# Nanobody interface review: a bacterial ribonuclease HI family protein

Target sequence: MEEVKVFVDGTSKGNPGKASYGFLIYDKYGKILKKNGGRIGITTNNVAEYIALIMGVIGCLEFKPKRLKIYSDSQLLVKQMKGEFKIKDEWLKRLYLIVSKLLESFEKFEIYHISREENKEADKIANSFIENNLF

Starting nanobody: EVQLVESGGGLVQAGGSLRLSCAASGFTIKNKISTWYRQAPGKEREWVAAIFNDGDILYADSVKGRFTISRDNSKNTVYLQMNSLKPEDTAVYYCNVLYKEGSDEFTRYWGQGTQVTVSS

This is the structural model for those sequences.
């Protein structure tokens, strides 16, 4: 497969608070290839965003695209992944190393900051897991 | 042209030391995240040490206290000082720096690697 697009969103109720992730994977024509999400536990907004990125990238591995396009509404995450912001938090550094390892599986990747409105479908998936309140 | 060139590997006896170098050309390593990885025969590549863009450093537990990562911006070079080497440190060592091509496209650059062999 030449290209896939992944939209990721991490959310929490509080900072820290109950957190979840969601992602959608599309082909280059806009066909949904995969969507999923899950609960994370109690953590910060930024950790949730990074976990969403990790889980979304993992979801892309089965499609073996030559190019991965990543979309996130987290400016911090996008700028940190681009090397434009320093990563000071120890947990985010470790999550960055995990993302970096996973990204080895792709010849090229691109990462974009988008608005929350543009990311509403991933946000819906993430929120559906946080609102279940089973724990 | 963007290149990463590792050097300084070799054969050393257990307990010995080596200093690896990763020279970058075609881009500047200053304020970038630089990582050392290693790959033993038949195993997946594993991270060893990283310098983050705030200057903080992380090590894998297996090398903590024995290895030291450093960076010399004037020489555009990342180093890995390896002390108290063990046979399980035998691997090809790679450096990696994430480089941005254009506004939003990234290509990950790897060196060719340098072999480290630790005999018992």
């Amino acid at each position: 497969m030449e290209e896939v697009k992944v939209f990721v969103d991490g959310t929490s109720k509080g900072n820290p608070g109950k957190a979840s992730y969601g992602f959608l994977i599309y082909d280059k024509y806009g066909k949904i290839l995969k969507k999923n999400g899950g609960r994370i536990g109690i953590t910060t907004n930024n950790v949730a965003e990074y976990i969403a990125l990790i889980m979304g990238v993992i979801g892309c591995l089965e499609f073996k695209p030559k190019r991965l396009k990543i979309y996130s509404d987290s400016q911090l995450l996008v700028k940190q992944m681009k090397g434009e912001f320093k990563i000071k938090d120890e947990w985010l550094k470790r999550l960055y190393l995990i993302v970096s390892k996973l990204l080895e599986s792709f010849e090229k990747f691109e990462i974009y900051h988008i608005s929350r409105e543009e990311n509403k479908e991933a946000d819906k998936i993430a929120n559906s897991f946080i609102e279940n309140n089973l724990f | 042209e963007v290149q990463l060139v590792e050097s300084g590997g070799g054969l050393v006896q257990a307990g010995g030391s080596l200093r690896l170098s990763c020279a970058a050309s075609g881009f500047t390593i200053k304020n970038k995240i630089s990582t050392w990885y290693r790959q033993a025969p038949g195993k997946e590549r594993e991270w060893v040490a990283a310098i983050f863009n705030d200057g903080d450093i992380l090590y894998a537990d297996s090398v903590k206290g024995r290895f030291t990562i450093s960076r010399d911006n004037s020489k555009n070079t990342v180093y890995l000082q390896m002390n108290s080497l063990k046979p399980e440190d035998t691997a090809v060592y790679y450096c990696n720096v994430l480089y941005k091509e254009g506004s939003d496209e990234f290509t990950r650059y790897w060196g060719q690697g340098t072999q480290v062999t630790v005999s018992s």

The site on this ribonuclease HI family protein ran from about Met81 to Tyr112. It comprised a loop (Gly83 to Lys88), a helix carrying Lys93, Tyr96 and Leu97, and a strand (Glu107 to Tyr112). In the starting model, the nanobody's CDR2 lay against the loop and helix, while CDR3 paired with the strand and reached the target's Lys82 and Glu84. Residues are numbered sequentially along each chain, not by an antibody scheme.

All structures and outcomes here came from computer prediction, and none was measured in an experiment. Each variant was compared with the parent sequence, meaning the best design up to that point, and every swap was made in the binder.

## The target's Phe109 and the helix face

Arg108Met, in CDR3, was predicted to bind more tightly than the starting design. The arginine had rested against Ser100 of the target helix, whereas the methionine lay against the target's Phe109. A flexible, uncharged side chain probably suited that aromatic neighbor, and it also removed a positive charge from a lysine-rich site. The variant became the parent sequence.

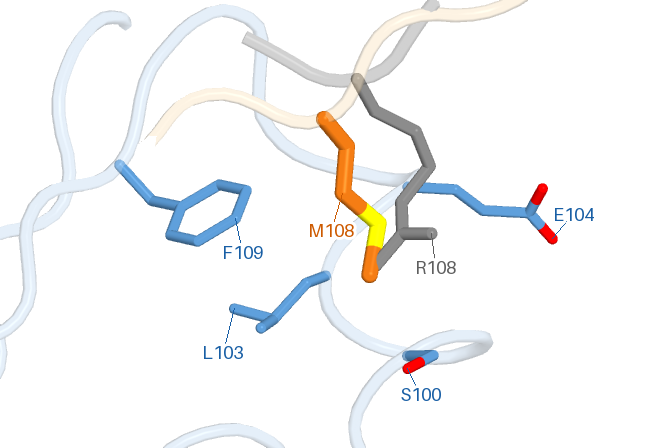
Arg108Met near the target's Ser100, Leu103, Glu104 and Phe109, with the old side chain in gray, the new one in orange and target residues in blue. The close-ups each come from a single predicted structure, whose polar contacts are dashed; the description keeps to bonds found in a majority of the models.

With Phe52Asp in CDR2, predicted binding was far weaker. The phenylalanine had been seated among the target's Ile87, Lys93, Tyr96 and Leu97, where loop and helix meet. The variant could not be placed reliably on the target, so there were no new contacts to inspect. A short, charged side chain presumably could not cover that largely nonpolar patch, and Phe52 stayed.

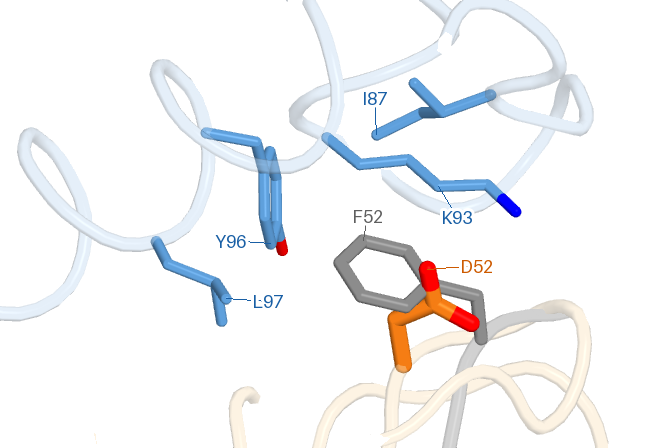
Phe52Asp with the target's Ile87, Lys93, Tyr96 and Leu97.

Leu98Ile, in CDR3, left predicted binding about where it was. Isoleucine touched the target's Phe109 as leucine had, while the binder's Met108 moved from Phe109 to the target's Leu103 and Glu104. Either aliphatic shape seemed adequate here, and the parent sequence kept its leucine.

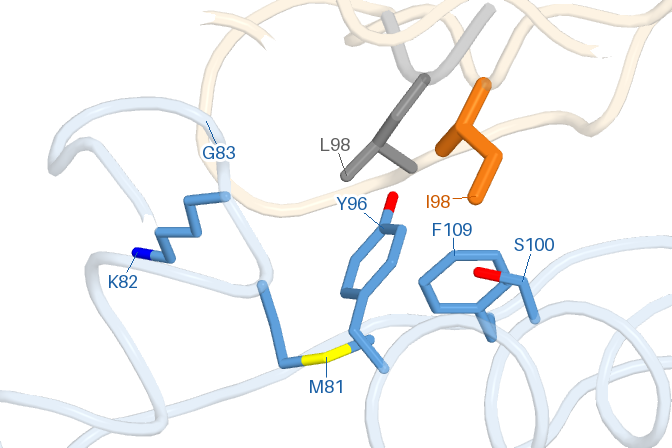
Leu98Ile among the target's Met81, Lys82, Gly83, Tyr96, Ser100 and Phe109.

The double swap Ile33Arg/Leu58Val was predicted to bind much more weakly. In the parent sequence, Ile33 of CDR1 had contacted the target's Ile87 and Tyr96, and Leu58 of CDR2 had leaned on the target's Arg94. No dependable pose emerged for the variant. A bulky charge beside the nonpolar patch could have been responsible, as could the shorter reach of valine, but the effects could not be separated. Neither swap was kept.

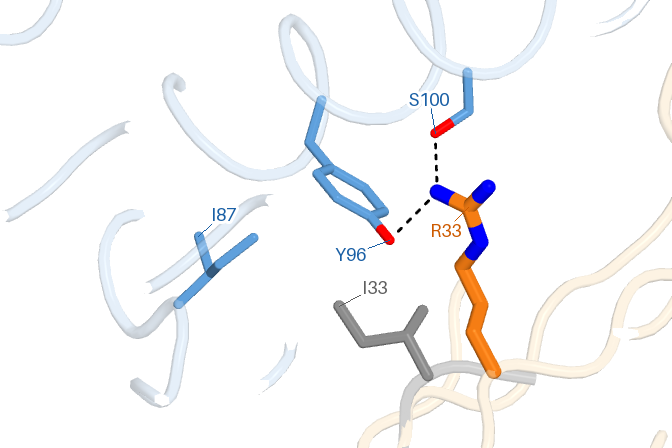
Ile33Arg beside the target's Ile87, Tyr96 and Ser100.

## The target loop around Lys86

Asn53Leu, in CDR2, weakened predicted binding. The asparagine had hydrogen-bonded to the backbone of the target's Phe85 and Ile87 and had lain against Lys86. Leucine is similar in size but has no polar side-chain atoms to offer an exposed backbone, which may be why the modelled complex became uncertain. The swap was dropped.

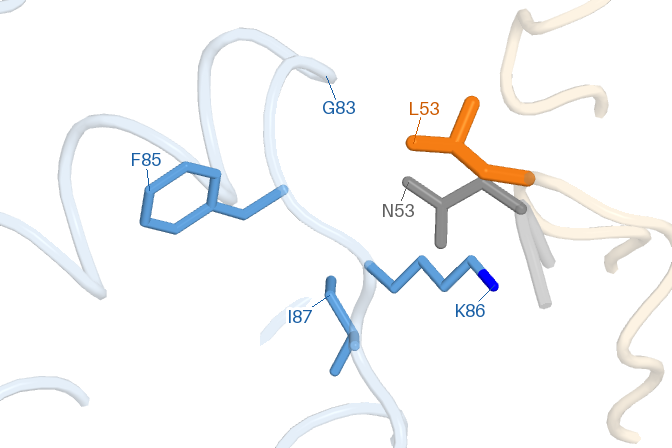
Asn53Leu at the target loop formed by Gly83, Phe85, Lys86 and Ile87.

For Asn53Glu, the prediction was essentially unchanged from the parent sequence. Glutamate gave up the hydrogen bonds to the target backbone but stayed against Lys86, and the binder's Phe52 lost touch with the target's Tyr96. Those hydrogen bonds were therefore not indispensable. A polar side chain next to Lys86 appeared to be enough, perhaps helped by the opposite charge, although no salt bridge was seen. Asn53 was retained.

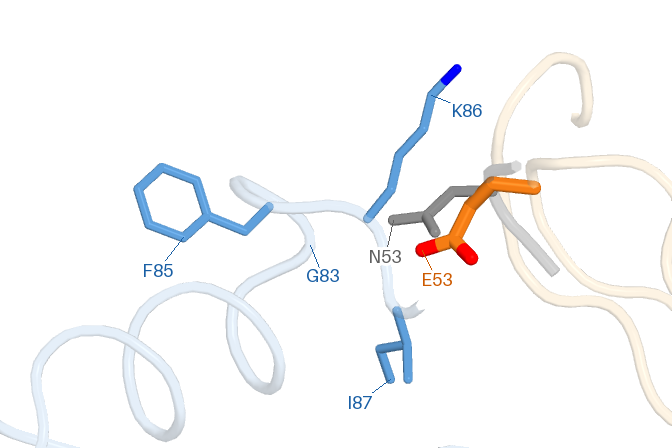
Asn53Glu alongside the target's Gly83, Phe85, Lys86 and Ile87.

## The CDR3 tip and the target's Lys82

Lys100Arg/Ser103Pro was predicted to bind far more tightly. The binder's Arg100 preserved the salt bridge that lysine had made with the target's Glu84, despite lying near the like charge of Lys82. The binder's Ser103 had made no lasting contact, but with proline there, the backbone accepted a hydrogen bond from the target's Lys82. Elsewhere, the binder's Glu44 formed a salt bridge with the target's Lys101, and its Leu58 reached the target's Lys93.

Proline restricts the backbone and may have held the CDR3 turn in a useful shape, while arginine offers a broader charged group for pairing with a carboxylate. Neither swap was tested alone, so the gain belonged to the pair, and both entered the parent sequence.

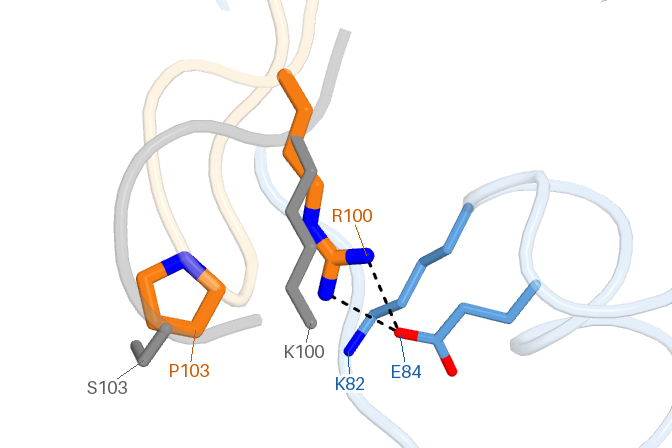
Lys100Arg/Ser103Pro facing the target's Lys82 and Glu84.

Asp104Glu, at the next position along CDR3, was predicted to bind more weakly. Glutamate reproduced the aspartate's contacts: a salt bridge with the target's Lys82, backbone pairing with Ile111 and packing against Tyr112. What disappeared was the hydrogen bond between the binder's Pro103 and Lys82. The extra methylene may have disturbed the arrangement around that lysine, a reminder that a conservative swap can cost a neighbor its contact. Asp104 remained.

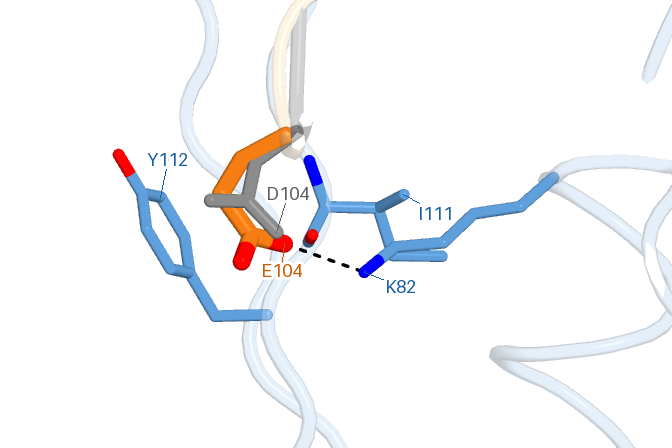
Asp104Glu with the target's Lys82, Ile111 and Tyr112.

## CDR2 at the junction of loop and helix

Phe52Leu brought a large drop in predicted affinity. Where phenylalanine had spanned the target's Ile87, Lys93, Tyr96 and Leu97, the leucine variant had no trustworthy placement. Hydrophobic character alone was evidently insufficient, and the reach or flat face of the ring probably mattered. The parent sequence was unchanged.

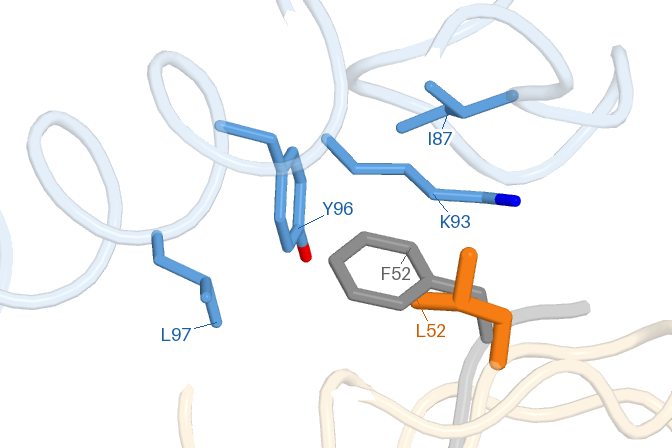
Phe52Leu, with the variant laid onto the earlier design's pose, near the target's Ile87, Lys93, Tyr96 and Leu97.

Asn53Gly was predicted to bind much more weakly. Glycine made no persistent contact, losing the hydrogen bonds to the target backbone and the packing on Lys86. The binder's Phe52 also came away from the target's Ile87 and Tyr96, and the salt bridge from its Glu44 to the target's Lys101 broke. Its Ala50 now touched the target's Leu97, while its Asp56 sat near the like charge of the target's Glu90.

Taken with leucine and glutamate, this suggested that position 53 needed a polar side chain against the target loop. Glycine may also have loosened CDR2, and it was not adopted.

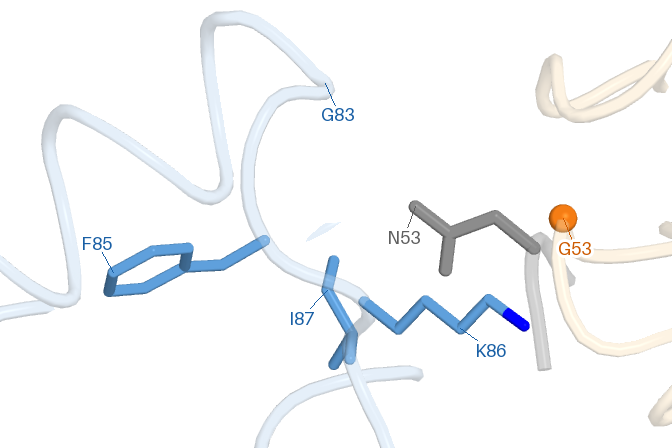
Asn53Gly next to the target's Gly83, Phe85, Lys86 and Ile87.

Predicted binding was far weaker for Phe52Glu/Leu58Ser. The swaps removed the ring from the patch around the target's Tyr96, along with the leucine that had lain against the target's Lys93 and Arg94. The complex could not be modelled with confidence. The earlier results at position 52 made the lost ring a plausible cause, but the contribution of Ser58 stayed unknown. Both swaps were discarded.

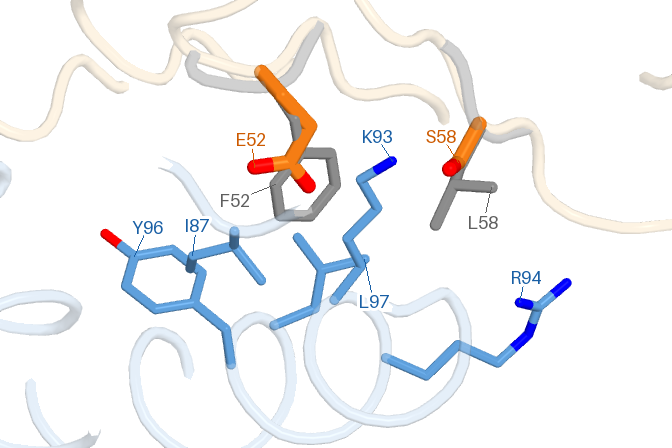
Phe52Glu/Leu58Ser, with the variant laid onto the earlier design's pose, beside the target's Ile87, Lys93, Arg94, Tyr96 and Leu97.

Phe52Arg was predicted to bind about as tightly as the parent sequence. The pose shifted, and arginine no longer touched the target's Lys93 or Leu97. It still packed against Ile87 and Tyr96, and it hydrogen-bonded to Tyr96 and to the backbone of Gln80 and Phe85.

The binder's Tyr37 and Trp47 gained hydrogen bonds to the target's Ser100, and its Ile33 moved from the target's Tyr96 to Gly83. The bonds from the binder's Asn53 to the target's Phe85, and from its Glu44 to the target's Lys101, were lost. Like phenylalanine, arginine is large and ends in a flat group, which may explain why it could stand in when the smaller residues could not. With no clear gain, Phe52 was kept.

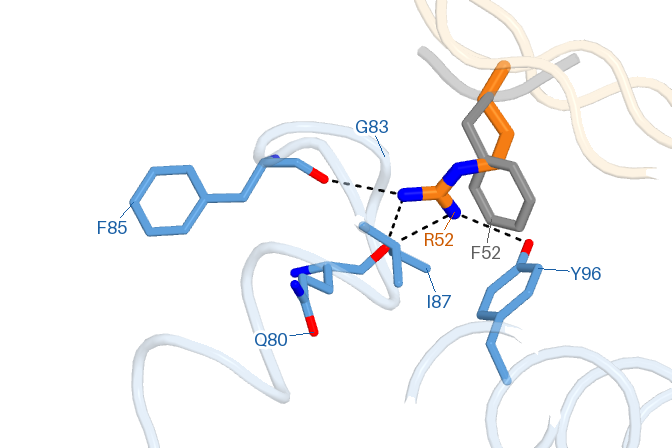
Phe52Arg, with the old binder laid onto the new pose, among the target's Gln80, Gly83, Phe85, Ile87 and Tyr96.

## CDR3 along the target strand

Phe106Met was predicted to bind more tightly. Methionine kept the backbone pairing with the target's Phe109 and the packing against Lys82 and Phe109, though it no longer reached Ile111. The binder's Arg100 settled against the target's Lys82 and Glu84, and the backbone of its Arg45 gained a hydrogen bond to the target's Lys101.

Salt bridges from the binder's Glu44 and Arg45 to the target's Lys101 and Glu104, respectively, were lost, as was contact between the binder's Asp54 and the target's Lys88. This mixed exchange did not fully explain the gain, although a slimmer side chain may have let CDR3 sit more comfortably. The variant became the parent sequence.

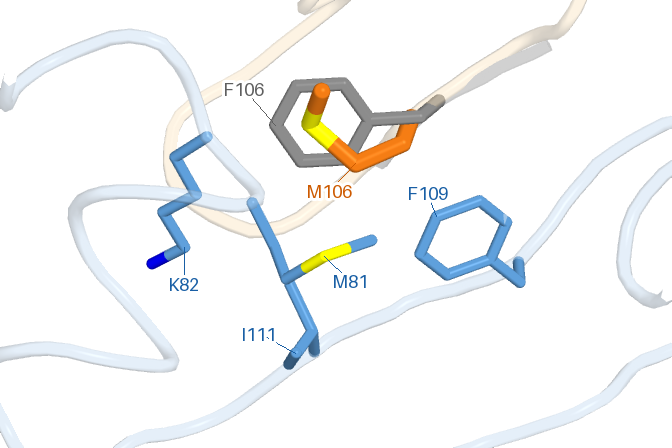
Phe106Met beside the target's Met81, Lys82, Phe109 and Ile111.

## The flanks of CDR2

Ala50Val was predicted to bind more weakly. Alanine had only grazed the target's Leu97. Valine made proper contact with it, but the binder's Phe52 lost its own hold on that residue. The binder's Asn53 also left the target's Lys86, and the hydrogen bond from its Arg45 to the target's Lys101 disappeared.

New salt bridges, from the binder's Glu44 to Lys101 and from its Asp54 and Asp56 to the target's Lys88, did not compensate. The added bulk probably displaced better contacts, so Ala50 stayed.

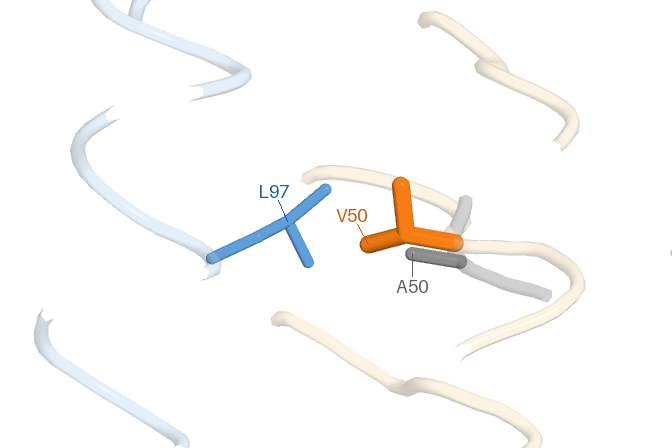
Ala50Val opposite the target's Leu97.

Asp54Tyr/Asp56Tyr sharply reduced predicted affinity. Both aspartates had formed salt bridges with the target's Lys93, although Asp56 lay near the like charge of the target's Glu90. The binder's Tyr54 packed against the target's Lys86 and Ile87 and bonded to the Ile87 backbone, while Tyr56 rested on Lys93 and hydrogen-bonded to Glu90.

The binder's Asn53 lost its contacts with Lys86 and Ile87 and bonded to the target's Gly83 backbone. The binder's Arg45 regained its salt bridge with the target's Glu104, and its Leu98 reached the target's Tyr96. Losing the charge pairing with Lys93 probably outweighed these additions, though crowding by the rings was also possible. Neither swap could be blamed individually, and neither was kept.

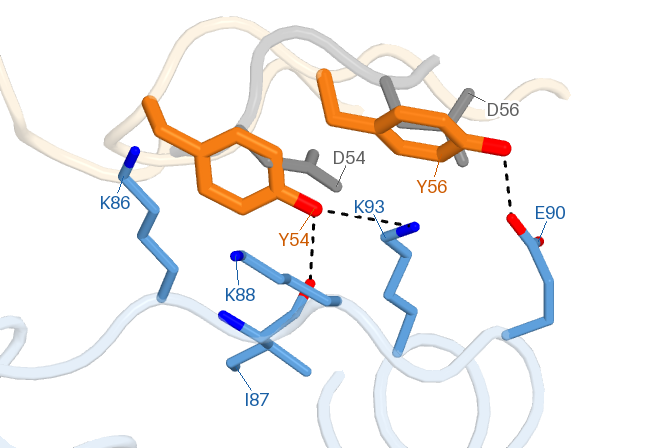
Asp54Tyr/Asp56Tyr with the target's Lys86, Ile87, Lys88, Glu90 and Lys93.

## The resulting interface

The best design overall carried Lys100Arg/Ser103Pro/Phe106Met/Arg108Met, all in CDR3. It was predicted to bind far more tightly than the starting nanobody, with a confidently modelled interface.

Final nanobody: EVQLVESGGGLVQAGGSLRLSCAASGFTIKNKISTWYRQAPGKEREWVAAIFNDGDILYADSVKGRFTISRDNSKNTVYLQMNSLKPEDTAVYYCNVLYREGPDEMTMYWGQGTQVTVSS

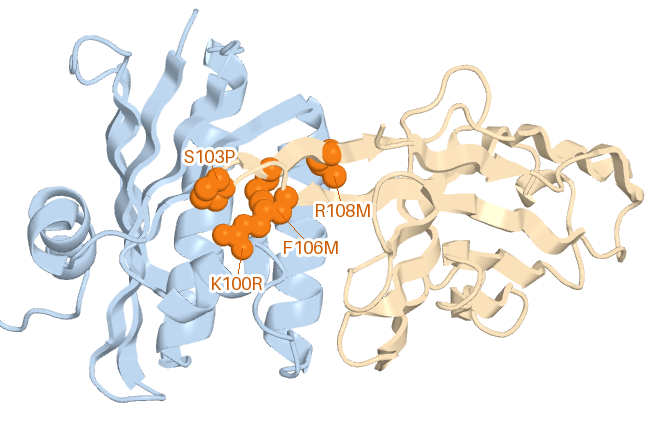
The whole final complex, with the target in pale blue, the binder in pale orange and the side chains that differ from the start as orange spheres.

At the target's loop and helix, the predictions favored a large, flat-ended side chain at binder position 52, covering Ile87 and Tyr96. Phenylalanine served, as did arginine in a shifted pose. Around it they favored a small residue at 50, asparagine or glutamate at 53 against the target's Lys86, and aspartates at 54 and 56 facing its Lys93. The binder's Ile33 and Leu58 were best left alone, although they were changed only in combination with other swaps.

Along the target strand, the predictions favored a CDR3 that paired its backbone with Glu107, Phe109 and Ile111, with methionines at binder positions 106 and 108 and leucine or isoleucine at 98. At the tip they favored Arg100 and Pro103 together, plus the short Asp104, to engage the target's Lys82 and Glu84.

The changes to avoid, by these predictions, were a smaller side chain at binder position 52, leucine or glycine at 53, valine at 50, paired tyrosines at 54 and 56, and a longer acid at 104. A new contact was no guarantee of tighter predicted binding when it came at the cost of those around the target's Lys86, Lys93 or Leu97.